# Editing a minibinder against a Streptomyces acetyltransferase

The target is a GNAT family N-acetyltransferase from Streptomyces.

Target sequence: MTELPARMAGMGRYHLLLATGVRPVQQGWWGSEAVARDKFRRWIGEYGGMPGARLVLTDEETGEVLADWPDHG

Starting binder: LRIILLPDGRLIIILPPRNGPRPYNVIEIILPEKYRPPGEVEVEVEEELEELSDRERLRIADRIEGQYREPVREALREAAA

A model of the two together, with the target as the first chain:
């Protein structure tokens, strides 16, 4: 059902998760897709050098993954 | 803006969007185990994060117990970015 933290009432729709392996490092919720995509790019630049770093951007209203990094091989 | 530090090591920043009351922007940072407080710590500030100088960010962080000051300061910077 919900592999991600439960969404708080009134929280932004777009969820960004930074994790290393199975361990979450940080995450955020924003109400604007454009803002969330900007955070996605920014976090790659800031945290992408961490060993095993992965980012996943999800639209929590639809359940769809909008972007992920690095691309799945 | 609201800052919440939980005993399980989650540091949560909740802030309204730049031009409206909702939906809230939320950032959660998982702190190392050494930063777990014995109880919940909460700070509420009226100002938007983007209007805060570095000095004001430090002042807000100083309302948090000193060992948590640096993680809070870093989280505020990330929230403003």
């Amino acid at each position: 059902m919900t592999e991600l933290p439960a969404r708080m009432a009134g929280m932004g729709r777009y969820h960004l998760l930074l994790a290393t392996g199975v361990r979450p490092v940080q995450q955020g919720w924003w109400g604007s897709e454009a803002v969330a995509r900007d955070k996605f790019r920014r976090w790659i630049g800031e945290y992408g050098g961490m060993p095993g770093a992965r980012l996943v951007l999800t639209d929590e209203e639809t359940g769809e993954v909008l972007a992920d990094w690095p691309d799945h091989g | 803006l609201r800052i919440i530090l939980l005993p399980d090591g989650r540091l949560i920043i909740i802030l309204p969007p730049r031009n409206g009351p909702r939906p809230y922007n939320v950032i959660e940072i998982i702190l190392p185990e050494k930063y777990r407080p014995p109880g919940e710590v909460e700070v509420e500030v009226e100002e938007e994060l983007e209007e805060l100088s570095d000095r004001e960010r430090l002042r807000i962080a100083d309302r948090i117990e000193g060992q948590y000051r640096e993680p809070v300061r870093e989280a505020l910077r990330e929230a403003a970015a």

All structures and binding effects here, however plausible, are computed predictions rather than measurements.

## Ile29 to Glu

Ile29, on the binder's third strand, rests against target Gln26. Could Glu here weaken the interaction? Yes, it is predicted to weaken it greatly, leaving no reliable pose. A charge may be costly to bury here. The starting design remains the running best, the base for each mutant until one improves on it.

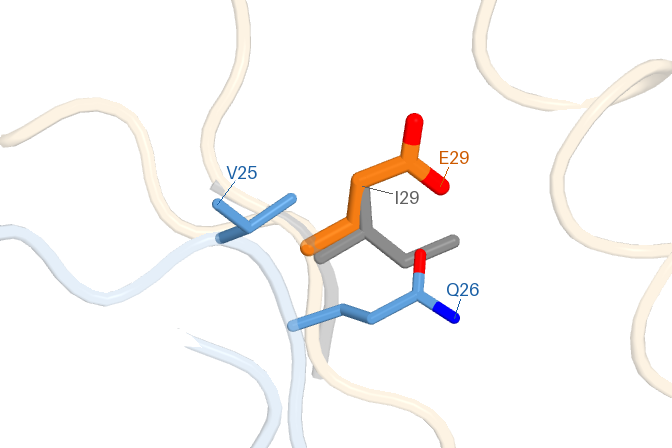
Ile29 to Glu, overlaid on the earlier pose near target Val25 and Gln26, with the old side chain gray, the new one orange and target residues blue. Each close-up shows one of several predicted models, with close polar atoms joined by dashes; the text counts only contacts that most of the models share.

## Asn25 to Ile and Glu28 to Asp

On the same strand, Asn25 touches target Trp30 and hydrogen-bonds to the backbone of target Gly31, while Glu28 bonds to target Gln27 through backbone and side chain. Is substituting Ile and Asp a gain or a loss? Seemingly a large loss in predicted binding, with no dependable pose. Ile cannot make Asn's bond and Asp may be too short, so either could be responsible.

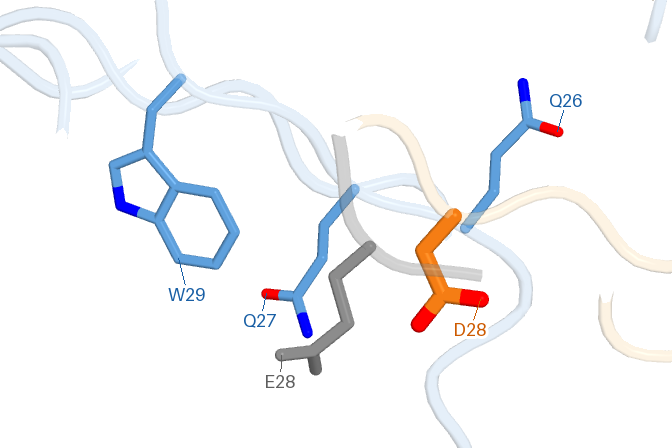
Glu28 to Asp, beside target Gln26, Gln27 and Trp29.

## Tyr24 to Phe

Binder loop residue Tyr24 makes backbone hydrogen bonds with target Gly10 and Gly12. Does the Phe mutant gain or lose affinity? Neither; predicted affinity is about the same, so Tyr stays. Both bonds persist, suggesting the hydroxyl adds little.

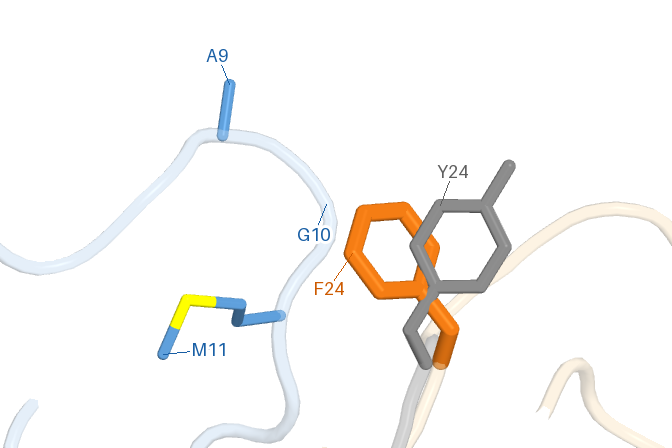
Tyr24 to Phe, beside target Ala9, Gly10 and Met11.

## Glu28 to Ser and Ile30 to Phe

Binder Glu28 pairs with target Gln27, and binder Ile30 pairs with and leans on target Val25. Could Ser and Phe in their places weaken the interaction? Yes, predicted binding falls sharply, and the binder cannot be placed with confidence. Either Ser's short reach or Phe's bulk might disturb the strand pairing.

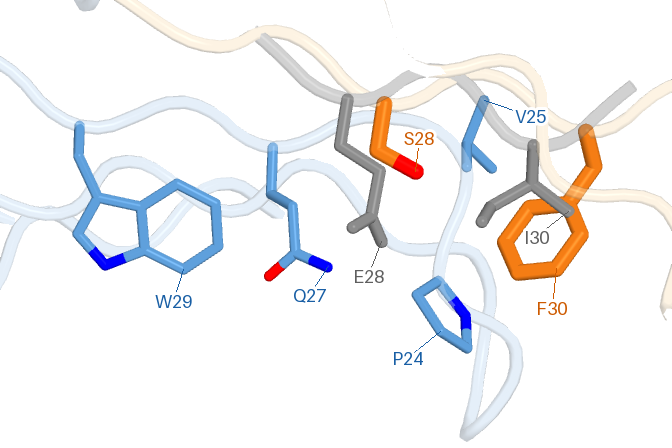
Glu28 to Ser and Ile30 to Phe, with target Pro24, Val25, Gln27 and Trp29.

## Asn25 to Leu and Glu78 to Val

Binder Asn25 meets target Trp30 and Gly31. Glu78, on the binder's second helix, hydrogen-bonds with target Lys39 and Trp43 but sits near the like-charged target Glu46. Would you call Leu and Val here a gain or a loss? A heavy predicted loss, without a trustworthy pose. Both edits remove hydrogen-bonding groups, which may outweigh any relief from repulsion.

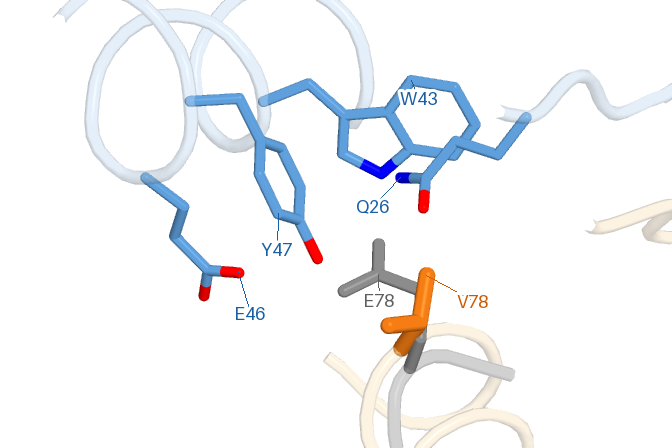
Glu78 to Val, near target Gln26, Trp43, Glu46 and Tyr47.

## Ala81 to Asp

Ala81, the binder's last residue, lies against target Arg42. Does the Asp mutant gain or lose affinity? It gains predicted affinity and becomes the running best. Asp81 only grazes target Trp30 and Val35, so its contacts do not explain the gain.

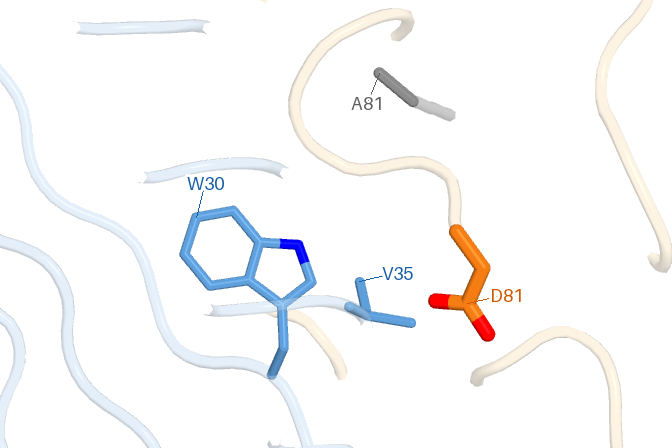
Ala81 to Asp near target Trp30 and Val35, with the old binder overlaid on the new pose.

## Glu28 to Leu

Binder Glu28 still bonds to target Gln27 through backbone and side chain. Could Leu weaken the interaction? Yes, severely in the prediction, and no convincing pose emerges. Every mutant replacing Glu28 has fared badly, suggesting that both its length and its polarity matter.

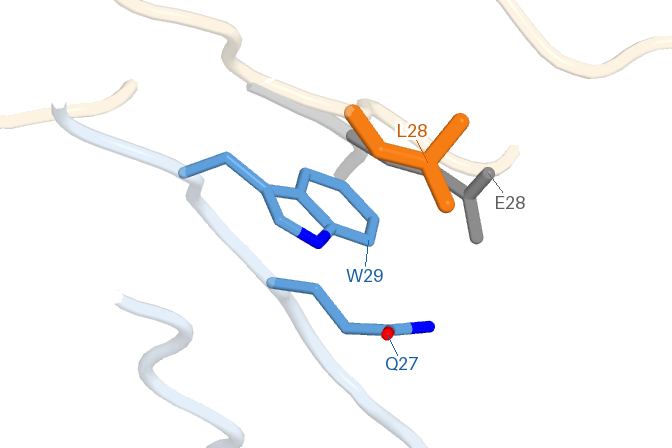
Glu28 to Leu, beside target Gln27 and Trp29.

## Ile29 to His

Binder Ile29 offers target Gln26 a nonpolar contact. In your view, is His a gain or a loss? Seemingly a large loss in modelled binding. His29 adds a hydrogen bond to Gln26, but the pose shifts: binder Glu78 loses its bonds, binder Asp62 forms salt bridges with target Lys39 and Arg42, and binder Arg10 nears target Arg7. That repulsion may hurt, and like Glu, His may be too polar here.

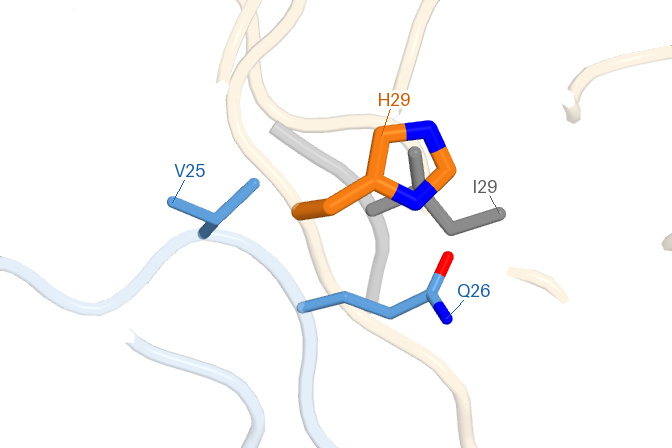
Ile29 to His, beside target Val25 and Gln26.

## Asn25 to Glu

In the running best, Asn25 rests on target Trp30. Does Glu gain or lose affinity? Neither; computed affinity holds roughly level, and Asn stays. Glu25 keeps the contact as the pose moves, bringing binder Asp62 and Glu65 into salt bridges with target Lys39. These may simply offset the bonds that binder Glu78 loses.

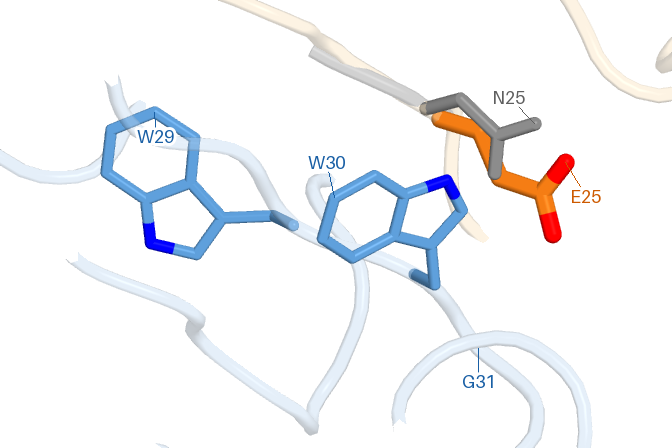
Asn25 to Glu, beside target Trp29, Trp30 and Gly31.

## Ala75 to Tyr

Ala75, on the binder's second helix, has no lasting target contact. Could Tyr weaken the interaction? Unlikely; it is predicted to strengthen it, and Tyr75 joins Asp81 in the running best. The ring reaches target Val25, plausibly covering nonpolar surface that Ala cannot. The binder also resettles: its Glu78 lets go, its Asp62 and Glu65 form salt bridges with target Lys39, and Glu65 hydrogen-bonds to target Trp43.

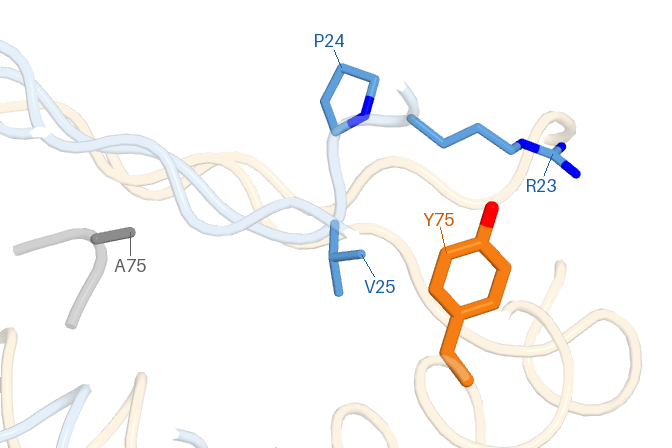
Ala75 to Tyr near target Arg23, Pro24 and Val25, with the old binder overlaid on the new pose.

## Glu40 to Gln and Leu76 to Phe

Binder loop residue Glu40 has no regular target partner, while helical Leu76 now nestles among target Thr20, Val25, Tyr47 and Met50. Are Gln and Phe a gain or a loss? A steep predicted loss, with the pose left uncertain. Phe may overcrowd that patch, though the edits are not tested separately.

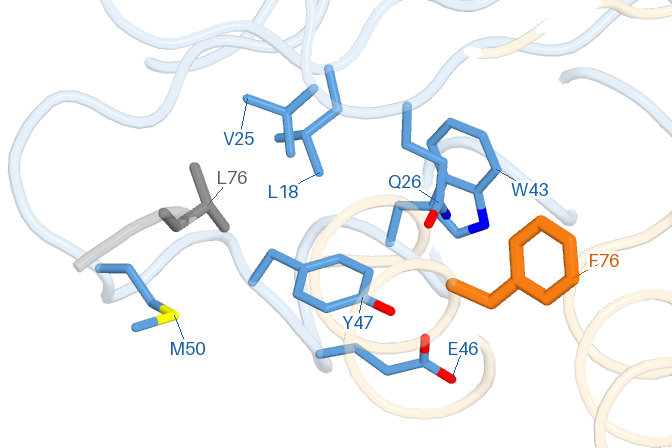
Leu76 to Phe, overlaid on the earlier pose near target Leu18, Val25, Tyr47 and Met50.

## Val26 to Met

Val26, on the binder's third strand, touches target Met11 and Trp29 and pairs with the latter's backbone. Does Met gain or lose affinity? It loses predicted affinity. Those contacts survive, but binder Tyr24 stops resting against target Gly10. Compact, branched Val may support the strand better than flexible Met.

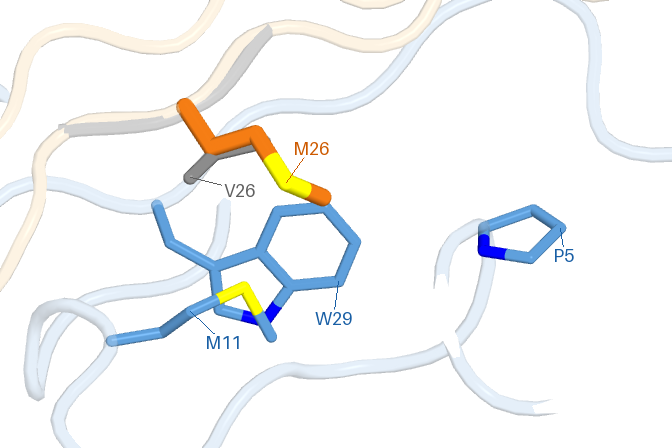
Val26 to Met, beside target Pro5, Met11 and Trp29.

## Leu76 to Ala

Binder Leu76 contacts target Thr20, Val25, Tyr47 and Met50. Could trimming it to Ala weaken the interaction? Unlikely; binding is expected to stay similar, and Leu is retained. Ala76 reaches only Met50, which binder Arg77 releases, while binder Ala79 meets target Arg23. Leu's bulk appears dispensable.

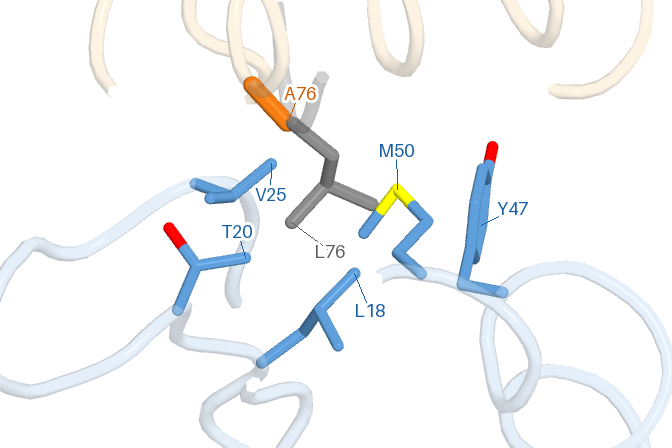
Leu76 to Ala, near target Leu18, Thr20, Val25, Tyr47 and Met50.

## Val26 to Ile and Leu58 to Thr

Binder Val26 sits against target Met11 and Trp29, and Leu58, on the binder's second helix, against target Val35. Would you expect a gain or a loss from Ile and Thr? The prediction is a large loss. Ile26 keeps Val's contacts, whereas Thr58 loses hold of Val35. That missing contact may matter, but so may extra bulk at position 26.

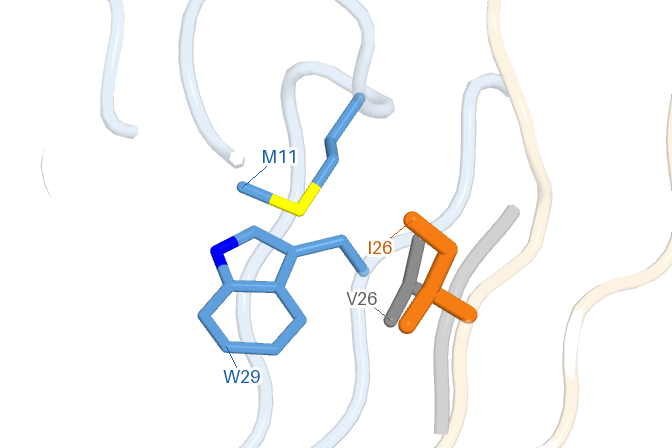
Val26 to Ile, beside target Met11 and Trp29.

## Ile29 to Ala

Binder Ile29 still leans on target Gln26. Does Ala gain or lose affinity? Neither; modelled affinity is similar, so Ile stays. Ala29 keeps that contact, and binder Ile27 and Val72 also reach Gln26, though some packing elsewhere is lost. Given Glu and His, nonpolar character seems more important here than size.

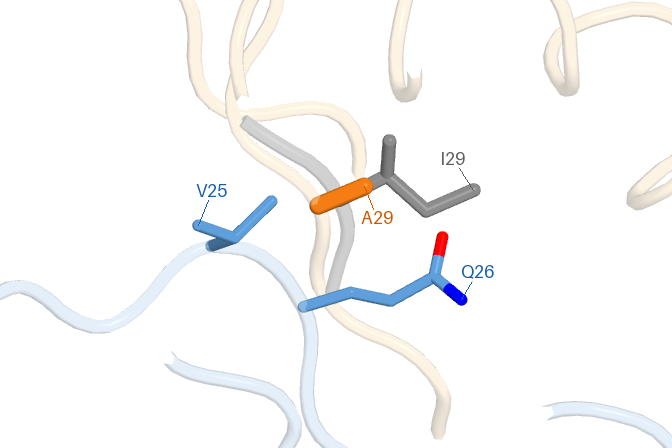
Ile29 to Ala, beside target Val25 and Gln26.

## Ile12 to Gln

Ile12, on the binder's second strand, makes no consistent target contact. Could Gln weaken the interaction? Yes, predicted binding drops sharply. Gln12 brushes target Met8, the pose shifts, and binder Asp62 and Glu65 lose their salt bridges to target Lys39, along with Glu65's bond to target Trp43. Ile12 may support the binder's own fold.

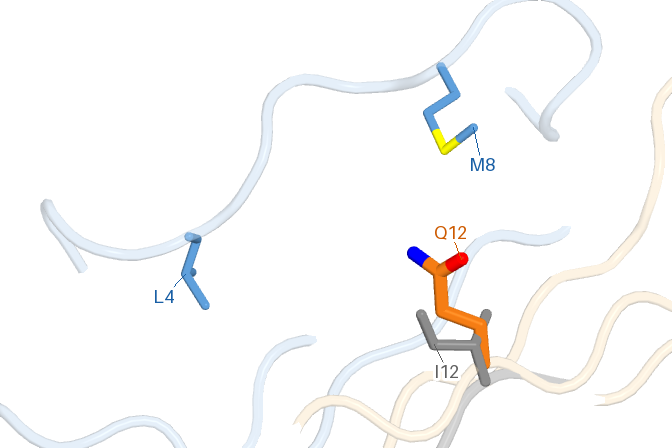
Ile12 to Gln, near target Leu4 and Met8.

## Ile30 to Phe and Lys34 to Arg

Binder Ile30 pairs with and touches target Val25, while binder loop residue Lys34 has no stable target contact. Are Phe and Arg a gain or a loss? Seemingly a gain in predicted binding, and both are kept. Phe30 holds Val25 and adds target Pro24, binder Ala79 meets target Arg23, and Arg34 remains unengaged. The broader ring may help, though neither edit is isolated. The earlier loss with Phe30 now points toward Ser28, albeit in a different background.

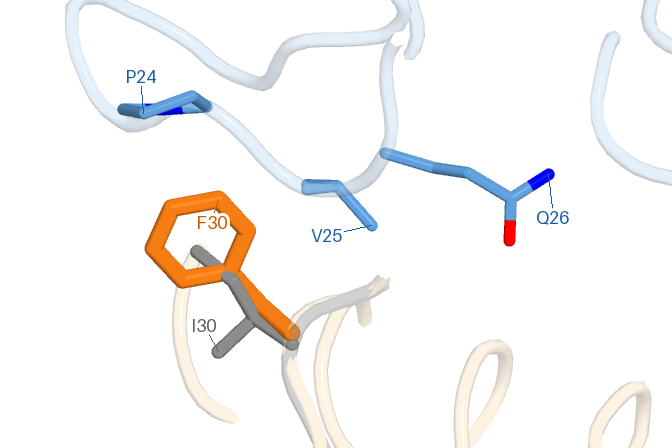
Ile30 to Phe, beside target Pro24, Val25 and Gln26.

## What this target wants from a binder

The overall best carries Ile30 to Phe, Lys34 to Arg, Ala75 to Tyr and Ala81 to Asp. It is predicted to bind far better than the start, with a confidently modelled interface.

Final binder: LRIILLPDGRLIIILPPRNGPRPYNVIEIFLPERYRPPGEVEVEVEEELEELSDRERLRIADRIEGQYREPVREYLREAAD

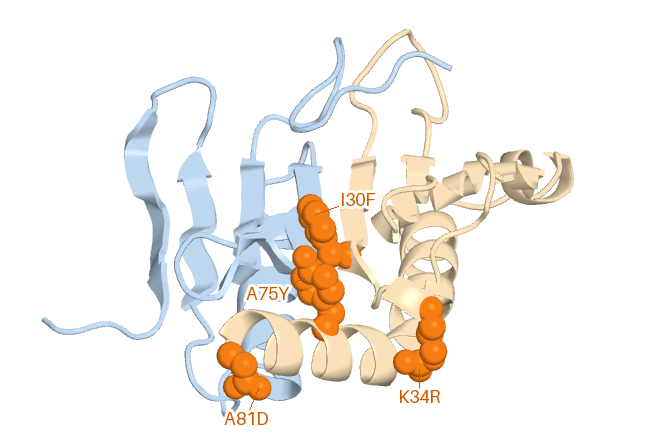
The final complex, target pale blue and binder pale orange, with side chains that differ from the start as orange spheres.

The predictions favor a binder strand whose positions 26, 28 and 30 pair with the backbones of target Trp29, Gln27 and Val25, preceded by a loop bonded to target Gly10 and Gly12. They prefer compact Val at 26, long polar Glu at 28 and a nonpolar residue at 29, and they accommodate Phe at 30 against target Pro24.

On the binder's second helix, the favored design sets Tyr75 on target Val25, Leu58 on target Val35, acidic Asp62 and Glu65 beside target Lys39, and basic Arg69 beside target Glu46. The predictions argue against polar residues at binder positions 12 and 29 and against replacing Glu28. Less certainly, because the evidence comes from paired edits, they also discourage enlarging Leu76 or shrinking Leu58.